# Side-chain replacements in a nanobody against a bacterial Chordopoxvirus fusion protein

An aspartate set among hydrophobic residues was the most distinctive feature of the target site. It lay on a strand, between a proline and an isoleucine, with helices and loops completing the surrounding surface. The target was a bacterial protein annotated as Chordopoxvirus fusion protein, possibly a single domain of it, and the binder was a nanobody (VHH).

Target sequence: MLNTLSIAETQKRTEELLLRLSENQRDMRKELKETRKQVGGLSMTVGYGLEDRAYKAMPGLLQRDFGIEVTSRLTRKFVRDNKGSDIEINIVGDGLRKNQKILIAGESKSQLSKNDIDRFIKKKLNRLEGIFPDIFPVLITFMIAQPDVEDYAKEKGIALYYSYDL

Starting nanobody: QVQLQESGGGLVQAGGSLRLSCTTSGFTSGLNVVSWFRQAPGEEREFVGAIALSTGATYYADSVKGRFTISRDNAKNTFYLQMNSLKTEDTAVYYCAATNMFAPSESFMRYWGQGTQVTVSS

Co-folded model of the target and the binder:
Amino acid sequence: MLNTLSIAETQKRTEELLLRLSENQRDMRKELKETRKQVGGLSMTVGYGLEDRAYKAMPGLLQRDFGIEVTSRLTRKFVRDNKGSDIEINIVGDGLRKNQKILIAGESKSQLSKNDIDRFIKKKLNRLEGIFPDIFPVLITFMIAQPDVEDYAKEKGIALYYSYDL
Amino acid sequence: QVQLQESGGGLVQAGGSLRLSCTTSGFTSGLNVVSWFRQAPGEEREFVGAIALSTGATYYADSVKGRFTISRDNAKNTFYLQMNSLKTEDTAVYYCAATNMFAPSESFMRYWGQGTQVTVSS
């Protein structure tokens, strides 16, 4: 009588375990993708809350710090870019500085990095470049991700406000 | 450190042409706009034109549209102001200026040349 498992039975068990492992890895990958999606959605929602506070506070801050009179409601809206396509700007409105028209263009980030500044320039400001009036770019954040982000924003000609300035 | 130097100014008869140069040094990155301004004696400095460095788009004051052209050399360290059909009212000191801001207006300029005199005689 056989007192050991057959080779075929051992191979079958091994194949079943490998299938279960593959299914578990697939499930973990799906959960990770869903978690990433939820984190992205939360970060976006927090950014919208910061922008809402900015709409109310920014007119006073821009007048105090830069002599800019905000002449339209600061809001989120679509504008036409320099190639004729529509682009959404998260904080946009009209202003006057020394009696000259200026476009205020901005957005918020929950945590601001140098890469976020570069992305704002590439995806927003460069698409508006060459359109008059003058563009005054603004970023608003709860915190900076690297110690030199303030200096980087200044180097790039972008005004930076923190949530506690609002 | 960014330095700008204008050249090419001088005396020219009305209807004539002149090309100004603005040579940059110390530039590597970060600049977004180069603008030309002019100032006649006893007057405020006025905008002449600008070039947006990312797109190459050019902009001109109404008083010079169709007569003046801004361009950039292949080395991207010299900017030109070609002035055609010159008038006596174009007589002024001409300045180039540059900024890291997204704005061609004078109040946003960070770096200035020393200026070059252009005199248009009748």

All structures and binding outcomes were computational estimates, and none was measured. Numbering runs sequentially along each chain and follows no antibody scheme.

The starting nanobody engaged the target mainly through CDR3. Binder A103, S105 and F108 gathered around the aspartate, target D134, while binder M101 and F102 rested on nearby nonpolar surfaces. From CDR2, Y59 reached the target loop containing G130. Each mutant was built on, and compared with, the best design up to that point, called the template.

## 1. F102D

The CDR3 replacement F102D was predicted to destabilize the complex. Binder F102 had rested against target I121, L125 and P137, with a main-chain hydrogen bond to target I135. The mutant could not be placed reliably, but a short, charged side chain was probably a poor match for this hydrophobic patch. The starting design remained the template.

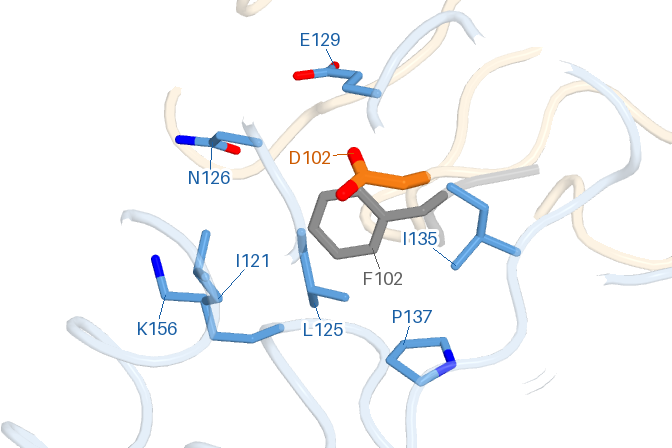
F102D overlaid on the template's pose near target I121, L125, I135 and P137, with the old side chain gray, the new one orange and target residues blue. Each close-up shows one of several predicted models, with close polar atoms joined by dashes; the text goes by what most predictions agree on, which may be fewer bonds.

## 2. F102I and F108Y

With F102I and F108Y together in CDR3, the nanobody was expected to be a weaker binder, and neither was kept. Isoleucine removed the ring at binder position 102, while tyrosine added a hydroxyl to the ring that lay against target R97, I102 and D134. No dependable pose emerged, and the loss could not be assigned to either replacement.

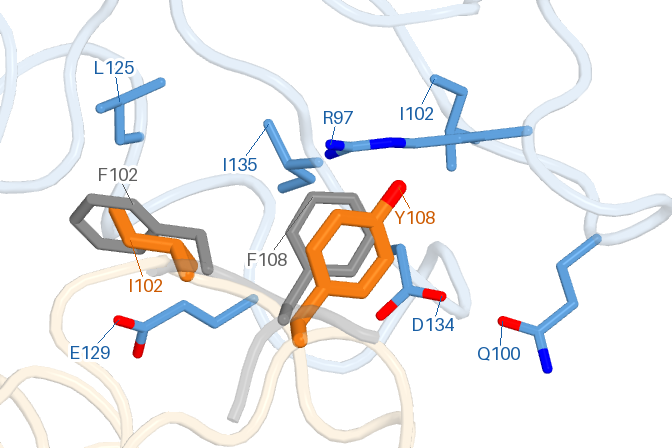
F102I and F108Y with target R97, I102, L125, D134 and I135.

## 3. F108I

The F108I mutant was predicted to bind more weakly and was set aside. Its binding geometry was uncertain. The smaller, branched isoleucine presumably could not cover target R97, I102 and D134 as the flat phenyl ring had, suggesting that hydrophobic character alone was insufficient here.

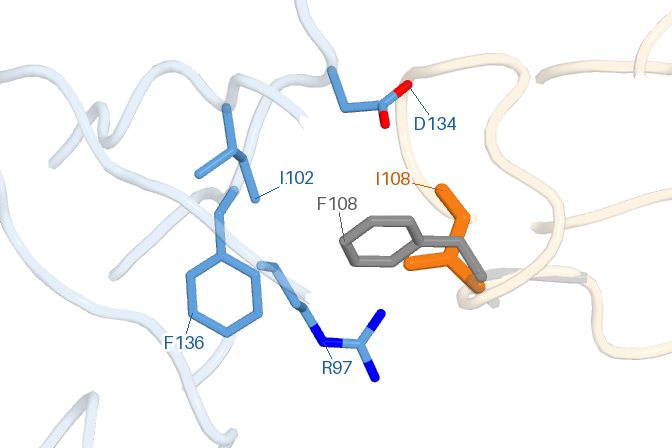
F108I overlaid on the template's pose beside target R97, I102, D134 and F136.

## 4. F108W

With F108W, the modelled interaction became much stronger. Tryptophan preserved the contacts with target R97 and I102 and leaned on target F136 in place of D134. The larger indole probably gained by meeting an aromatic neighbour instead of a carboxylate, while still offering a broad face to the arginine. This mutant became the template.

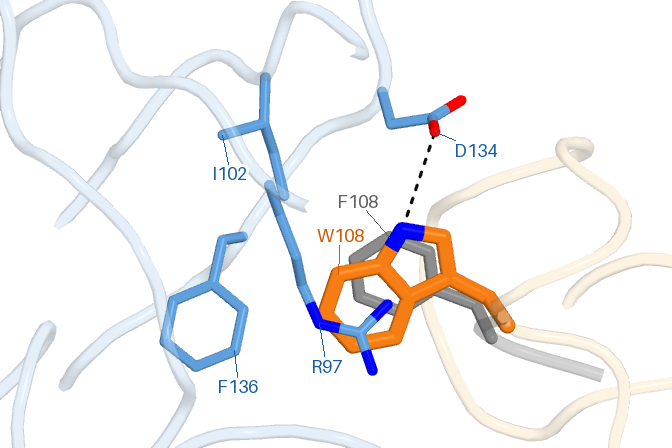
F108W with target R97, I102, D134 and F136.

## 5. A103R and W108I

Combining A103R and W108I in CDR3 made the nanobody far less likely to bind, by the model, and the template was retained. Binder A103 had sat against target D134, and W108 against target R97, I102 and F136. Arginine could in principle pair with the aspartate, but no trustworthy pose supported this. Crowding at binder position 103, loss of the indole, or both may have been responsible.

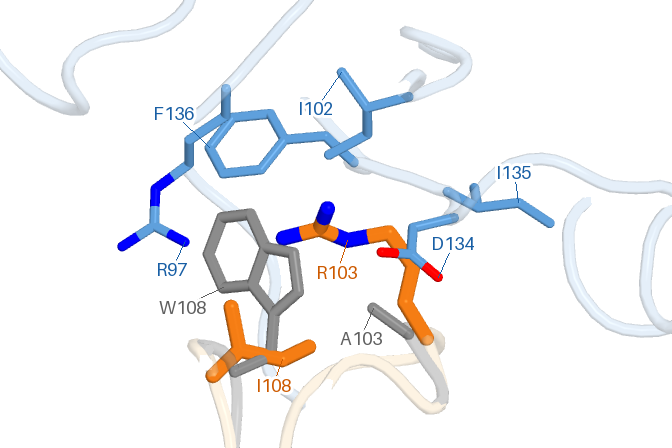
A103R and W108I superimposed on the template's pose near target R97, I102, D134 and F136.

## 6. S29I and S105M

S29I in CDR1 and S105M in CDR3 were together predicted to destabilize the complex greatly. In the template, binder S29 formed a hydrogen bond with target E155, and binder S105 bonded to target Q100 and D134. Both replacements exchanged a small hydroxyl-bearing side chain for nonpolar bulk, plausibly sacrificing those bonds. The mutant's placement was unresolved, the effects were inseparable, and both serines stayed.

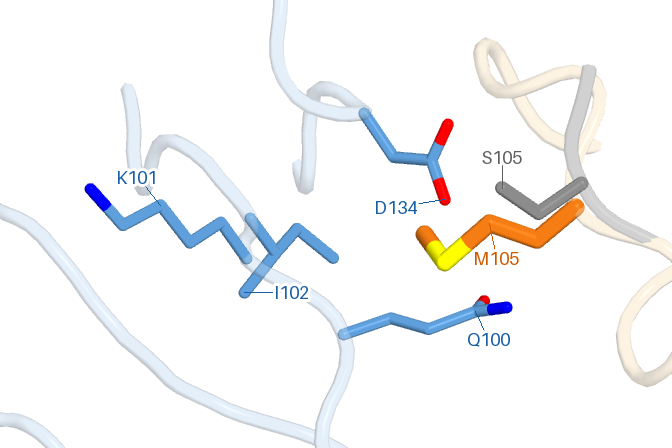
S105M overlaid on the template's pose beside target Q100, K101, I102 and D134.

## 7. N32Q

The CDR1 mutant N32Q was expected to be a much weaker binder and was not carried forward. Binder N32 had made a hydrogen bond to the backbone of target K156. Glutamine carries the same amide one methylene farther out, so the result suggested a strict requirement for reach, although the mutant's pose was too uncertain to confirm this.

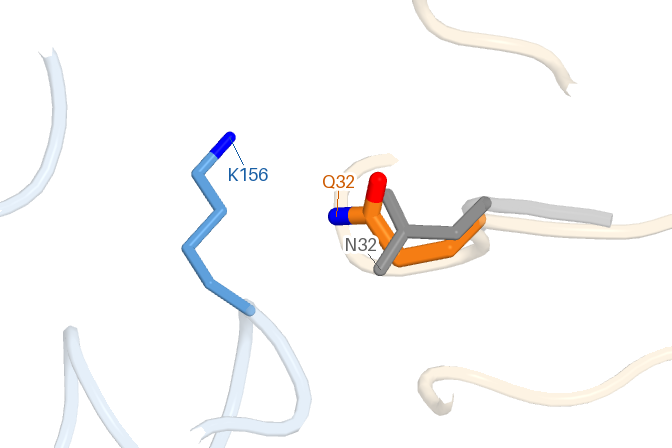
N32Q with target K156.

## 8. F102Y and W108F

The modelled interaction weakened when F102Y was paired with W108F. Binder Y102 kept the main-chain bond to target I135 and the contact with L125, but lay against target E129 and I135 instead of I121 and P137. Binder F108 touched target R97, I102, D134 and F136, and binder S107 gained contact with target K98. Undoing the favourable tryptophan replacement could by itself have explained the loss, so the effect of tyrosine remained open. The template was unchanged.

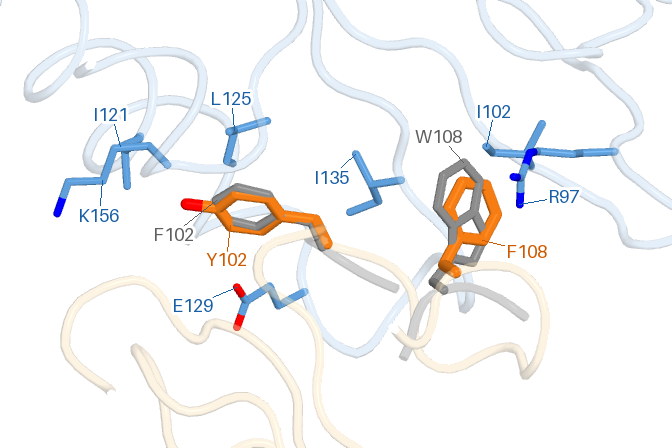
F102Y and W108F with target R97, I102, I121, L125, E129 and I135.

## 9. M101W and R110Q

A mutant carrying M101W and R110Q in CDR3 was predicted to bind more tightly. Binder W101 retained the methionine's contacts with target F136 and G157 and extended to target F66. Elsewhere, binder W108 reached target I68, while binder N100 lost its hydrogen bond to the backbone of target K154.

Neither arginine nor glutamine at binder position 110 touched the target consistently. Added aromatic packing was therefore the likelier cause, though this mutant alone could not establish it. Both replacements entered the template.

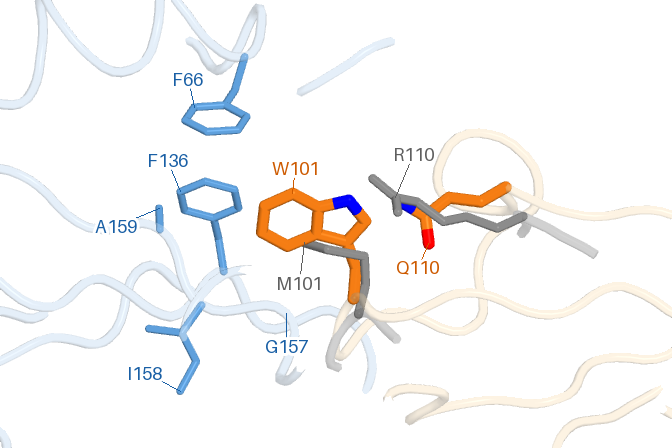
M101W and R110Q with target F66, F136, G157, I158 and A159.

## 10. N100I

The CDR3 replacement N100I made the modelled interaction much weaker. Binder N100, now hydrogen-bonded to the backbone of target E155, gave way to an isoleucine that simply rested on target G157. Hydrogen bonds from binder S29 to target E155 and from binder Y59 to target E129 also disappeared. The asparagine, which was retained, may thus have helped position loops beyond its own.

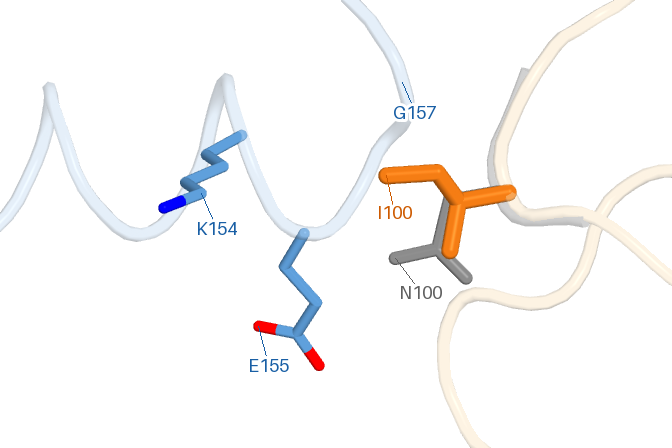
N100I with target K154, E155 and G157.

## 11. Y59L

By the model, Y59L in CDR2 left the nanobody far less likely to bind. Binder Y59 had laid its ring on target G130 and P133 while hydrogen-bonding to target E129 and the G130 backbone. Leucine offers neither a flat ring nor a hydroxyl, which probably explained the loss, although its own contacts could not be determined. Tyrosine stayed in the template.

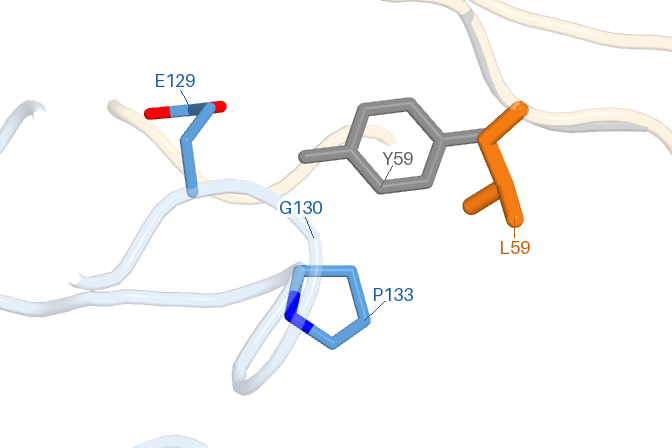
Y59L superimposed on the template's pose near target E129, G130 and P133.

## 12. S105R

Much weaker binding was predicted for S105R, and it was discarded. Binder S105 had engaged target D134 through both its backbone and its hydroxyl. Despite the complementary charge, the arginine mutant found no convincing pose. Its long side chain probably could not reproduce that close geometry, and nearby target R97, K98 and K101 may have repelled it.

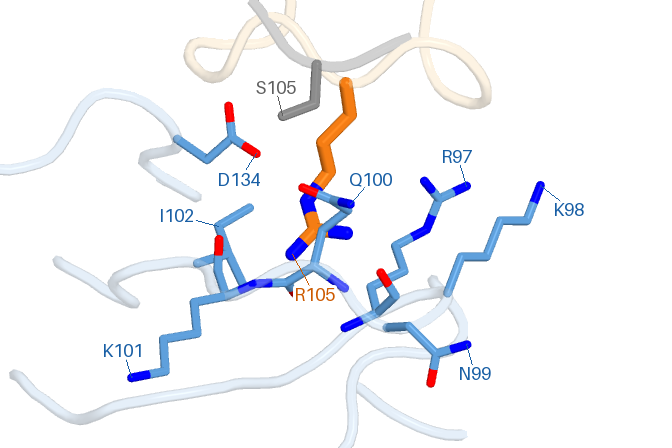
S105R overlaid on the template's pose among target R97, K98, Q100, K101 and D134.

## 13. G30K and W108D

Introducing G30K in CDR1 with W108D in CDR3 was predicted to destabilize the complex severely. Binder G30 had only grazed target E155, whereas binder W108 covered target I68, R97, I102 and F136. Putting a carboxylate on that largely nonpolar surface seemed the more probable cause, but the mutant could not be positioned with confidence and a cost from lysine could not be excluded. Neither replacement was kept.

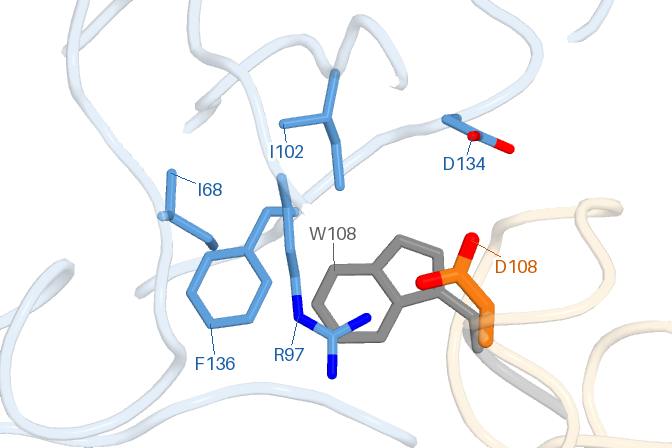
W108D superimposed on the template's pose beside target I68, R97, I102, D134 and F136.

## 14. W101M

The reversion W101M was expected to give a weaker binder. Methionine still met target F136 and G157 but no longer reached target F66. Hydrogen bonds gained from binder N100 to the target K154 backbone and from binder S107 to target Q100 did not compensate. Because binder Q110 was unchanged, this mutant isolated the benefit of W101, which remained in the template.

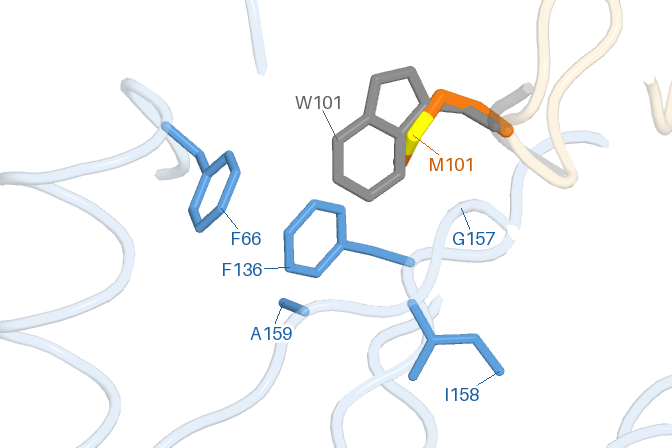
W101M with target F66, F136, G157, I158 and A159.

## 15. P104V

The CDR3 replacement P104V was predicted to stabilize the complex greatly. Proline had rested against target P133 and D134. Valine kept the P133 contact and used its main chain to hydrogen-bond with the P133 backbone and with D134. Proline lacks an amide hydrogen, so restoring that donor was a plausible source of the gain.

CDR2 contacts also changed around target E129: binder S54 and T55 formed hydrogen bonds to it and A57 settled against it, while Y59 lost its bond to it. The mutant was adopted as the template.

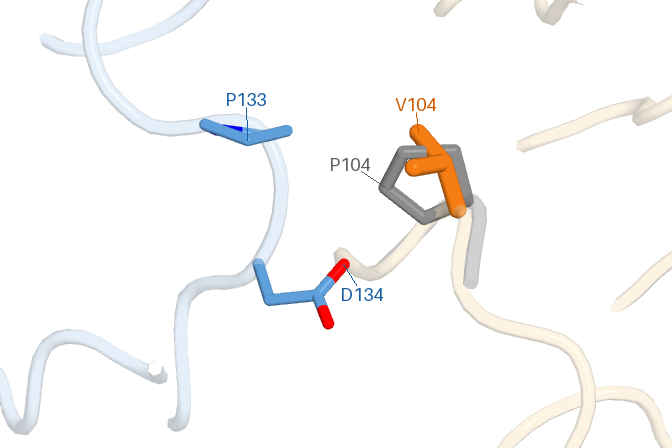
P104V with target P133 and D134.

## 16. W108Y

With W108Y, the nanobody was predicted to bind more weakly. Tyrosine maintained contact with target R97 and I102 but lost target I68 and F136. As with phenylalanine, a single ring appeared to fill this surface less well than the indole, and tryptophan was retained.

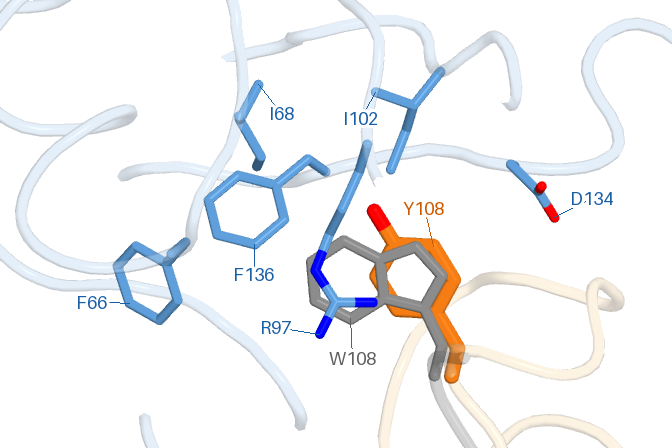
W108Y with target F66, I68, R97, I102 and F136.

## 17. S105V

The S105V mutant was far less likely to bind, by the model, and was not adopted. Its pose was undetermined, but valine lacks the hydroxyl that serine offered to target D134, and its branching may have hindered the backbone's approach. Together with the arginine and methionine mutants, it was consistent with a need for a small, polar side chain here.

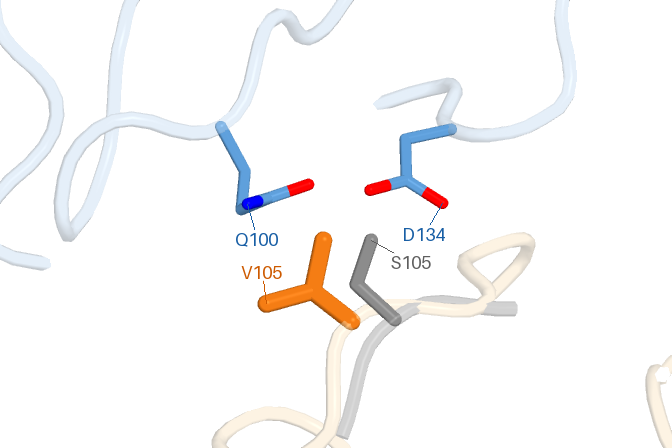
S105V overlaid on the template's pose near target Q100 and D134.

## The final design and the target's preferences

The best design in the series was mutant 15, which carried M101W, P104V, F108W and R110Q. It was expected to be a much stronger binder than the starting nanobody, and its interface was predicted with confidence.

Final nanobody: QVQLQESGGGLVQAGGSLRLSCTTSGFTSGLNVVSWFRQAPGEEREFVGAIALSTGATYYADSVKGRFTISRDNAKNTFYLQMNSLKTEDTAVYYCAATNWFAVSESWMQYWGQGTQVTVSS

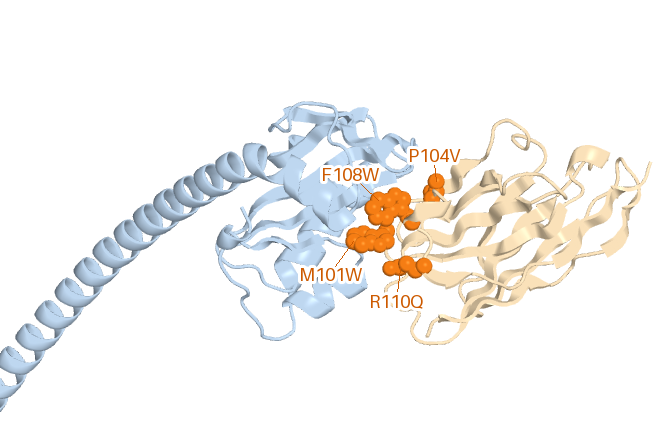
The whole final complex, with the target pale blue, the binder pale orange and the side chains that differ from the start as orange spheres.

The predictions favoured a CDR3 that placed large aromatic side chains on the target's hydrophobic patches. Tryptophan was preferred at binder position 101, against target F66 and F136, and at binder position 108, across target I68, R97, I102 and F136. Binder F102 suited the patch formed by target I121, L125, I135 and P137.

Around target P133 and D134, the predictions favoured compact residues able to hydrogen-bond at close range: valine, with its free backbone amide, at binder position 104 and serine at 105. Binder N32, Y59 and N100 supplied further polar anchors to the target backbone, whereas position 110 had no evident role at the interface.

The choices to avoid in the binder, by the model, were aspartate at 102, smaller side chains at 101 or 108, proline at 104, bulky or nonpolar residues at 105, a longer amide at 32, and aliphatic replacements at 59 or 100.